# Shaping a minibinder against a Salipaludibacillus acetyltransferase

The surface covered by this binder is a patchwork of helices, loops and short stretches of strand on a GNAT acetyltransferase domain-containing protein from Salipaludibacillus. Acidic side chains lie among hydrophobic ones, with a few basic residues alongside.

Target sequence: MNTYDKPLFSINEMTLEAAESISKWTYDYPYELYSMDGSEEIISALLKEGYYLVSFTEVPYFGYFCLGEEARVPGGYEAGIYLPNETHVIDLGLGIHPEWTGKGYGPAFMASILKWIRSNREVSDVRLVVAAFNERAIRLYKKAGFVRHDLFYTRVGAADIPFISMVRPGSKM

Starting binder, 65 residues: AIQAILFVKQLLREGDDESRESLRAFLASLSEERRRRIARALADDPEFRELWESLFGDDFDEFFR

Every structure here is modelled, and every verdict on binding is computed from those models rather than measured. Each variant is made from, and compared with, the current lead, meaning the best design so far. Mutated positions always belong to the binder.

## Variant 1: D to A at position 44

The starting binder has no reliable placement on the target, so D44, in helix 3, has no known partners. What does removing its negative charge do?

Prediction: The variant scores about level with the start, which remains the current lead. A44 finds no lasting partner on the target.

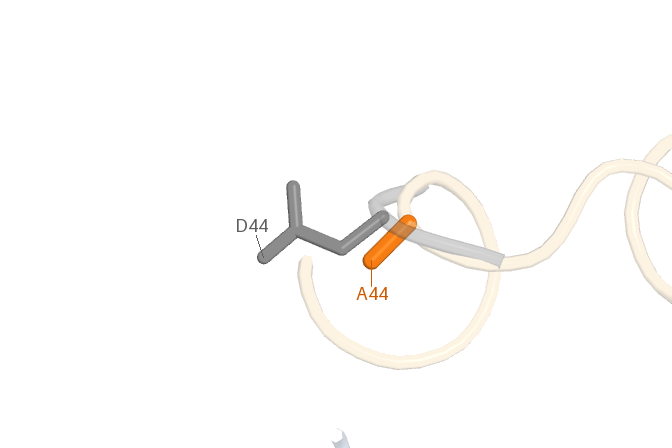
D to A at position 44, with no target residue near enough to draw; close-ups show old side chains in gray, new ones in orange and target residues in blue. The close-ups each come from a single predicted structure, whose polar contacts are dashed; the description keeps to bonds found in a majority of the models.

## Variant 2: R to F at position 34

R34, also in helix 3, likewise has no contacts that can be assigned. How does an aromatic ring compare with this flexible, charged side chain?

Prediction: It scores far above the start and becomes the current lead. F34 rests against target E69 and E70. Acidic neighbours might seem to call for arginine, but glutamate also has a nonpolar stem, and a ring lying on those stems may help settle the binder.

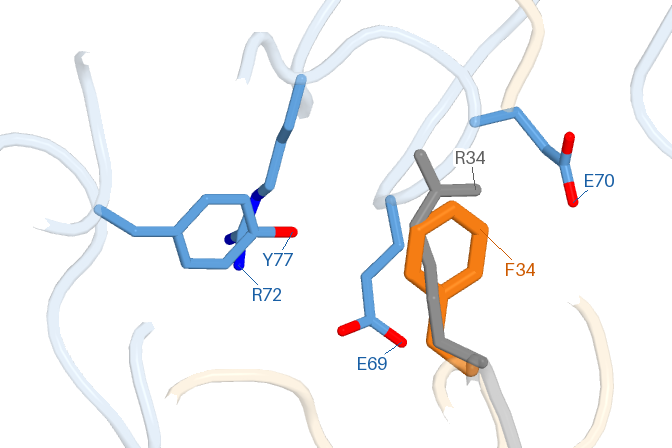
R to F at position 34, with target E69, E70, R72 and Y77.

## Variant 3: L to M at position 6

In helix 1, L6 lies against target D37 and I42. Does a more flexible hydrophobic side chain make a difference?

Prediction: The two designs score much alike, and L6 stays. M6 touches the same pair, suggesting that either side chain can cover this spot.

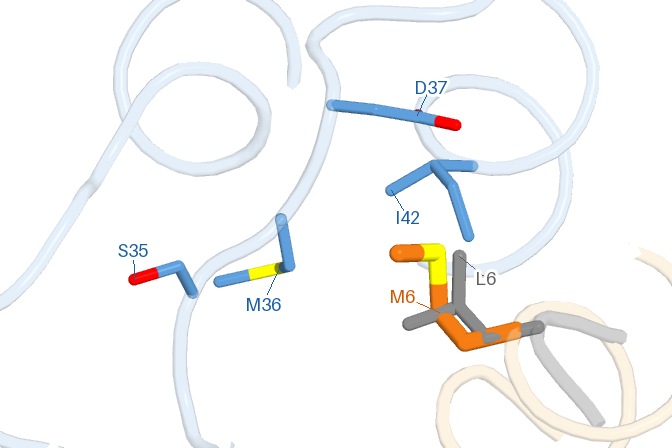
L to M at position 6, with target S35, M36, D37 and I42.

## Variant 4: L to I at position 11

L11, further along helix 1, leans on target R155. What happens when its branch moves closer to the backbone?

Prediction: The variant falls far below the current lead. I11 still touches R155, but binder E14 loses its salt bridge to that arginine. Isoleucine's shape may disturb the local packing enough to separate the charges.

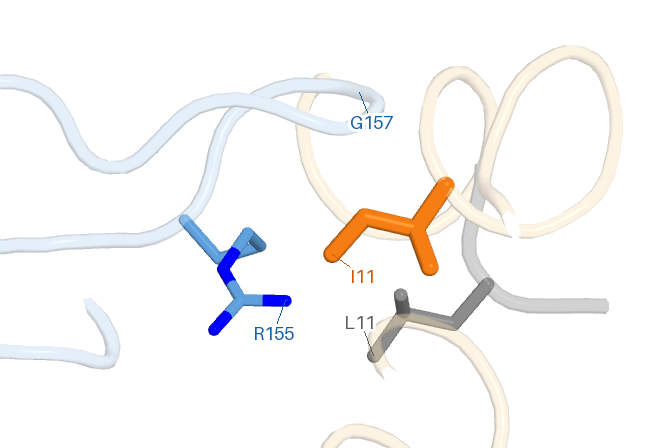
L to I at position 11, with target R155 and G157.

## Variant 5: Q to R at position 10, F to L at position 34

Q10 in helix 1 touches target G157, while F34 spans target E69 and E70. How does the binder fare with an added charge and without the ring?

Prediction: This pair scores below the current lead and is dropped. R10 hydrogen-bonds to the backbone of target L33 and S35 and rests on L33, while L34 reaches only E69. Binder D16 replaces E14 in the salt bridge with target R155, and binder I5 and S29 lose touch with target E41 and Y77, respectively. The interface seems to shift, though neither mutation can be blamed alone.

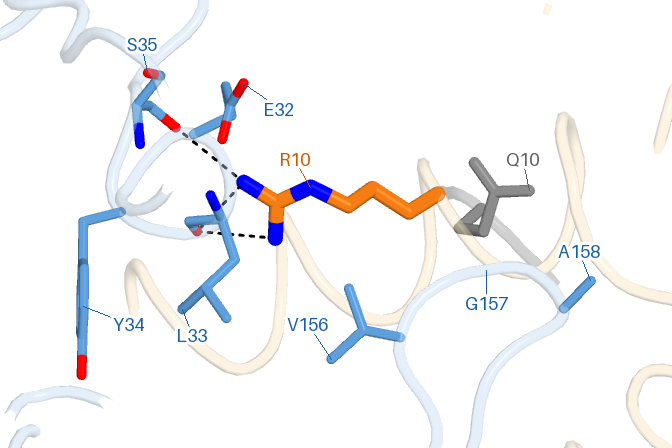
Q to R at position 10, with target L33, S35 and G157 among the residues drawn.

## Variant 6: Q to N at position 10

Does the length of Q10 matter to its contact with target G157?

Prediction: The variant scores on a par with the current lead, so Q10 is retained. N10 still meets G157, which is apparently within reach of either amide.

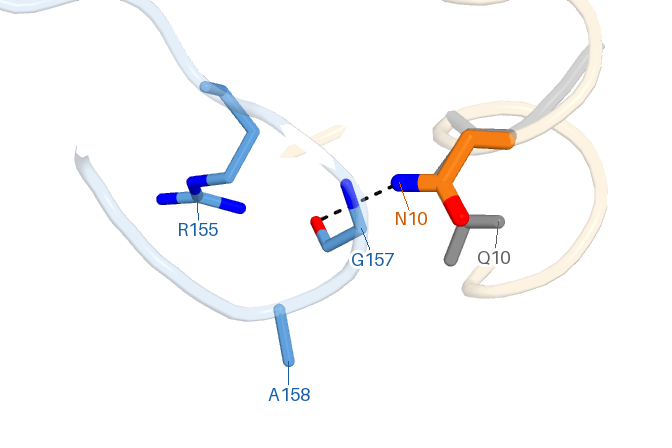
Q to N at position 10, with target R155, G157 and A158.

## Variant 7: L to Y at position 6, F to M at position 7

In helix 1, L6 contacts target D37 and I42, and F7 sits on target P74. What follows from adding a ring at one position and removing its neighbour's?

Prediction: The result scores far below the current lead, and the binder can no longer be placed with confidence. Tyrosine may crowd a spot that accepts leucine or methionine, or P74 may need a ring against it; this variant cannot separate the two.

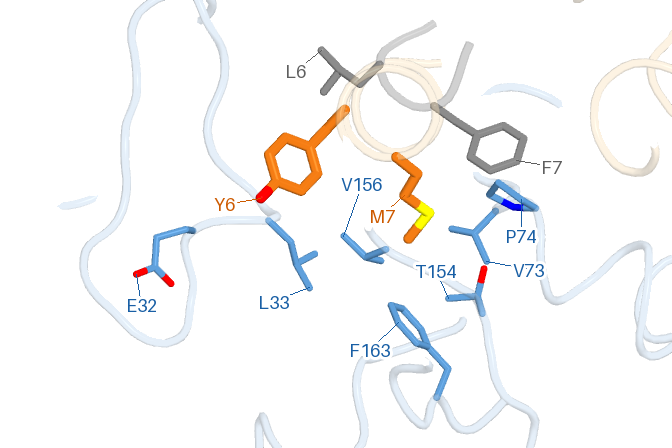
L to Y at position 6 and F to M at position 7, with target L33, V73, P74 and V156 among the residues drawn.

## Variant 8: S to A at position 19

S19, in helix 2, makes no consistent contact with the target. What does losing its hydroxyl do?

Prediction: Scoring above the current lead, this variant takes its place. A19 has no regular target partner either, so contacts do not explain the gain. Alanine favors helices more than serine does and may steady the fold.

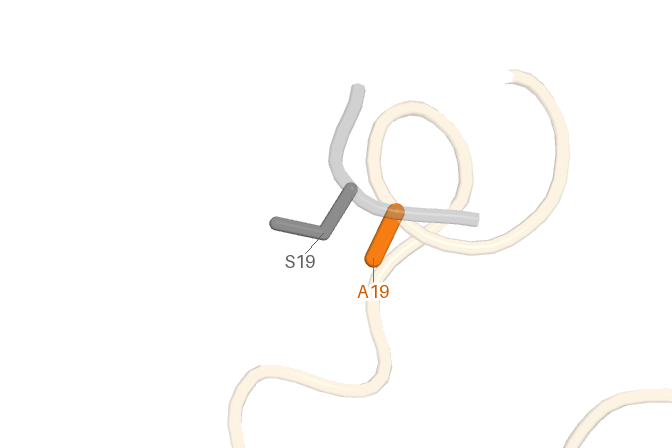
S to A at position 19, with no target residue near enough to draw.

## Variant 9: A to H at position 1, A to R at position 25

The backbone of A1, at the binder's N-terminus, hydrogen-bonds to target Y51 and to the backbone of target E70. A25 in helix 2 has no lasting target contact. What comes of enlarging both?

Prediction: The variant scores far below the current lead, with no dependable binding position. Disruption of the terminal hydrogen bonds is plausible, but this pair alone cannot identify the cause.

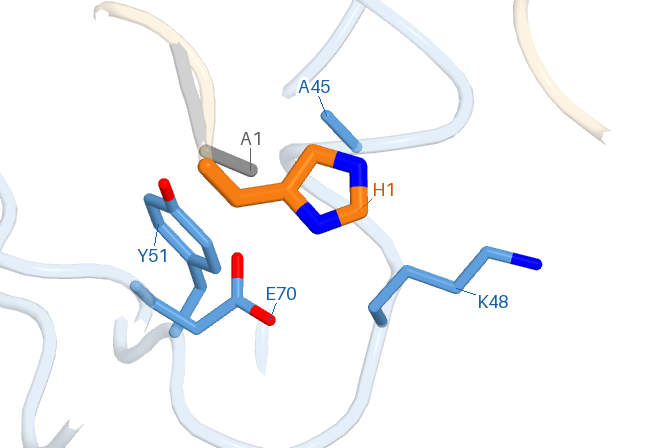
A to H at position 1, with target A45, K48, Y51 and E70.

## Variant 10: L to M at position 6

In the current lead, which now carries A19, L6 touches only target I42. How does methionine compare in this setting?

Prediction: Again it scores about the same, and L6 remains. M6 reaches target D37 as well as I42, and binder I2 picks up target Y51, but the added contacts bring no clear benefit.

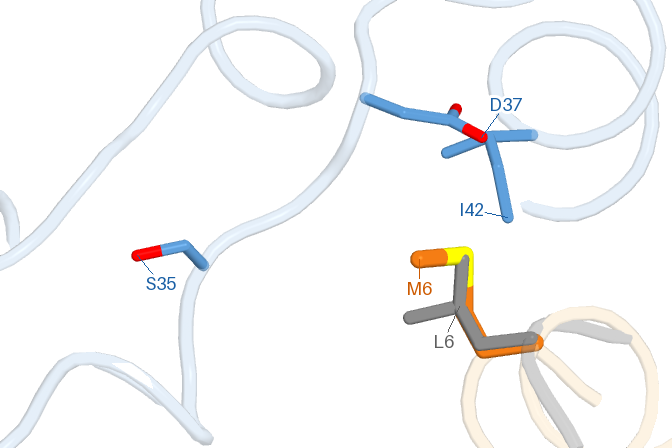
L to M at position 6, with target S35, D37 and I42.

## Variant 11: F to Y at position 7, L to I at position 30

F7 lies against target P74 and R155, and L30, in the loop after helix 2, against target Y77. What is the effect of these two conservative mutations?

Prediction: Together they score below the current lead and are set aside. Both new residues keep the old partners, and binder I2 gains target Y51, but binder F34 slips off target E70. Either the hydroxyl or the altered branching could be nudging the binder.

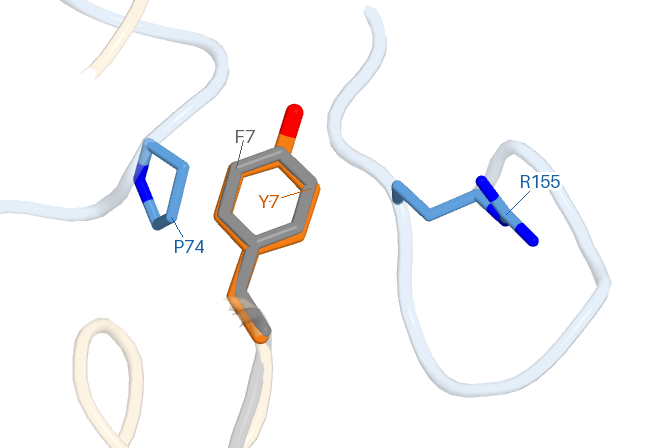
F to Y at position 7, with target P74 and R155.

## Variant 12: F to Y at position 26, L to I at position 30

F26 in helix 2 covers target P74 and Y77, sharing Y77 with L30. How does this patch respond to a hydroxyl and a shifted branch?

Prediction: The current lead stays, as the variant scores below it. Y26 and I30 keep those partners, and binder I2 gains packing and a backbone hydrogen bond with target Y51. However, binder Q3 leaves target V73 and binder R37 leaves target K48, while binder D45 moves away from the like-charged target E41. I30 appears in both this setback and the previous one, making it a suspect, but it is never tested alone.

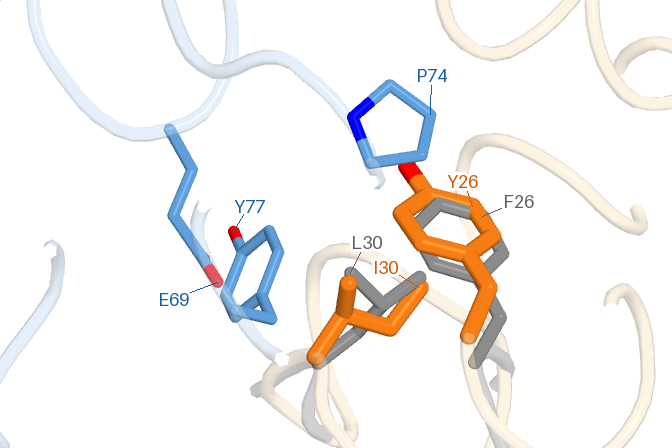
F to Y at position 26 and L to I at position 30, with target E69, P74 and Y77.

## Variant 13: A to H at position 1

A1 bonds through its backbone to target Y51 and E70. What does histidine do here by itself?

Prediction: It scores far below the current lead, and the binder's placement becomes uncertain. This mutation is therefore enough to account for variant 9. The terminus probably fits too snugly for a ring, even though its hydrogen bonds come from the backbone.

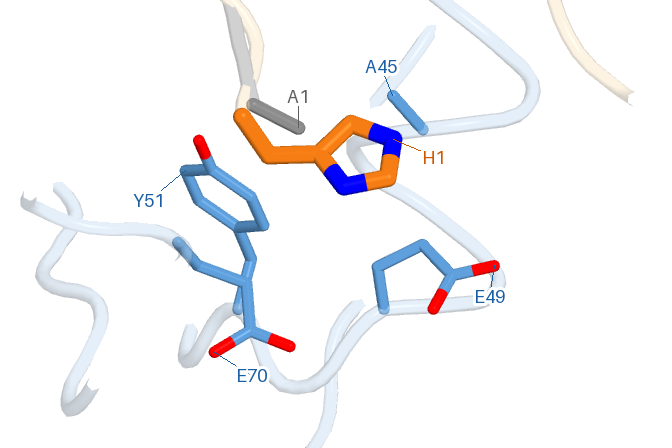
A to H at position 1, with target A45, E49, Y51 and E70.

## Variant 14: A to I at position 41, L to R at position 51

Binder A41, in helix 3, only grazes target E41, and L51 in helix 4 has no regular target partner. How do extra bulk at one and a charge at the other play out?

Prediction: The pair scores above the current lead, and both mutations are carried forward. I41 nestles against target E41 and A45, while R51 makes no lasting target contact. Binder R37 gains a hydrogen bond to the backbone of target A45, and binder K9 stops packing against target E41. Isoleucine may fill a gap, though an indirect contribution from R51 cannot be excluded.

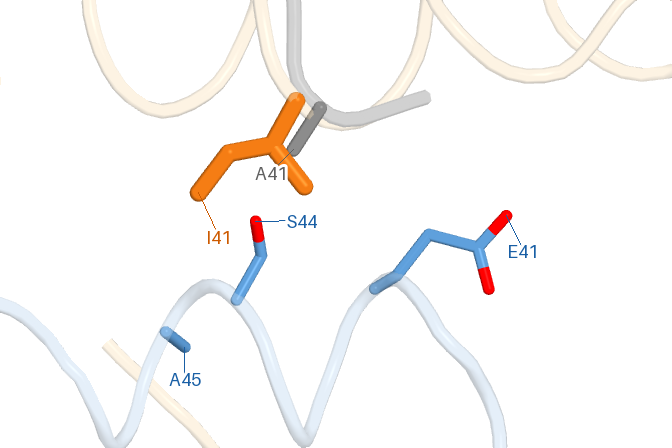
A to I at position 41, with target E41, S44 and A45.

## Variant 15: A to H at position 1

With I41 and R51 in place, the backbone of A1 still bonds to target Y51 and E70. How does histidine fare in this binder?

Prediction: Once more it scores far below the current lead, and no convincing bound arrangement emerges. The terminus appears just as short of room.

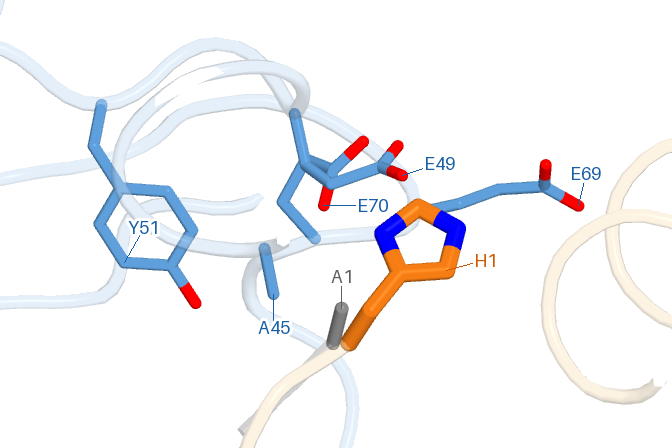
A to H at position 1, with target A45, E49, Y51, E69 and E70.

## Variant 16: A to H at position 1, Q to M at position 10

A1 holds target Y51 and E70, and Q10 touches target G157. What happens when histidine is paired with a nonpolar residue at position 10?

Prediction: This combination scores far below the current lead and cannot be placed reliably. Since H1 does that alone, little can be learned about M10 except that it offers no rescue.

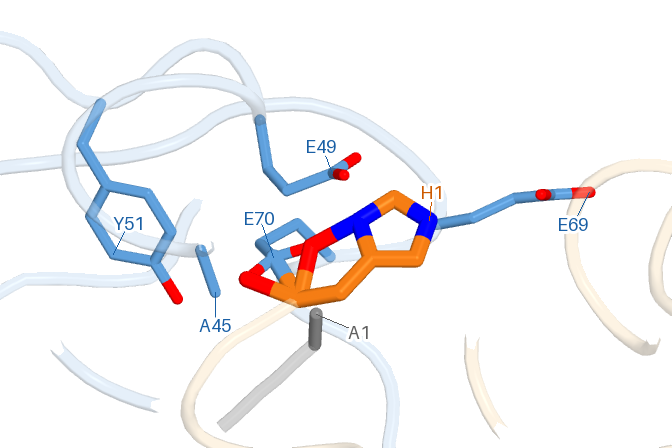
A to H at position 1, with target A45, E49, Y51, E69 and E70.

## The final design

The best design is variant 14, carrying A19, F34, I41 and R51. It scores far above the start and has a confidently predicted interface.

Final sequence: AIQAILFVKQLLREGDDEARESLRAFLASLSEEFRRRIARILADDPEFRERWESLFGDDFDEFFR

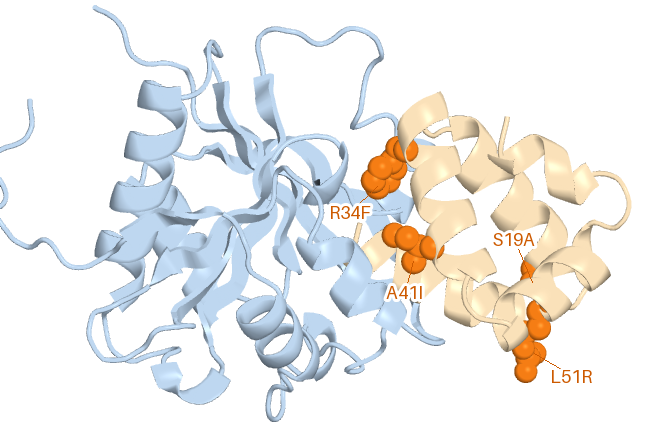
The final complex, with the target in pale blue, the binder in pale orange and side chains that differ from the start as orange spheres.

## What this target wants

The predictions favor a small residue at position 1, with its backbone bonded to target Y51 and E70, and phenylalanine at position 34 against target E69 and E70. Leucine or methionine suits position 6 over target I42, and glutamine or asparagine suits position 10 beside target G157. Leucine is preferred at position 11, where it may support the salt bridge from binder E14 to target R155.

Binder F7, F26 and L30 cover the nonpolar patch at target P74 and Y77 and appear best kept, although they are only mutated in pairs. Isoleucine at position 41, against target E41 and A45, is favored in combination with R51, as is alanine at position 19, away from the interface. Other modelled contacts go untested: binder I2 lies on target M36, I42 and L46, binder K9 pairs with target D37 and E41, and binder S31 and R37 bond to target E69 and E70, respectively.

The models argue most strongly against histidine at position 1, isoleucine at position 11, and Y6 combined with M7. They also disfavor R10 with L34, and I30 with either Y7 or Y26.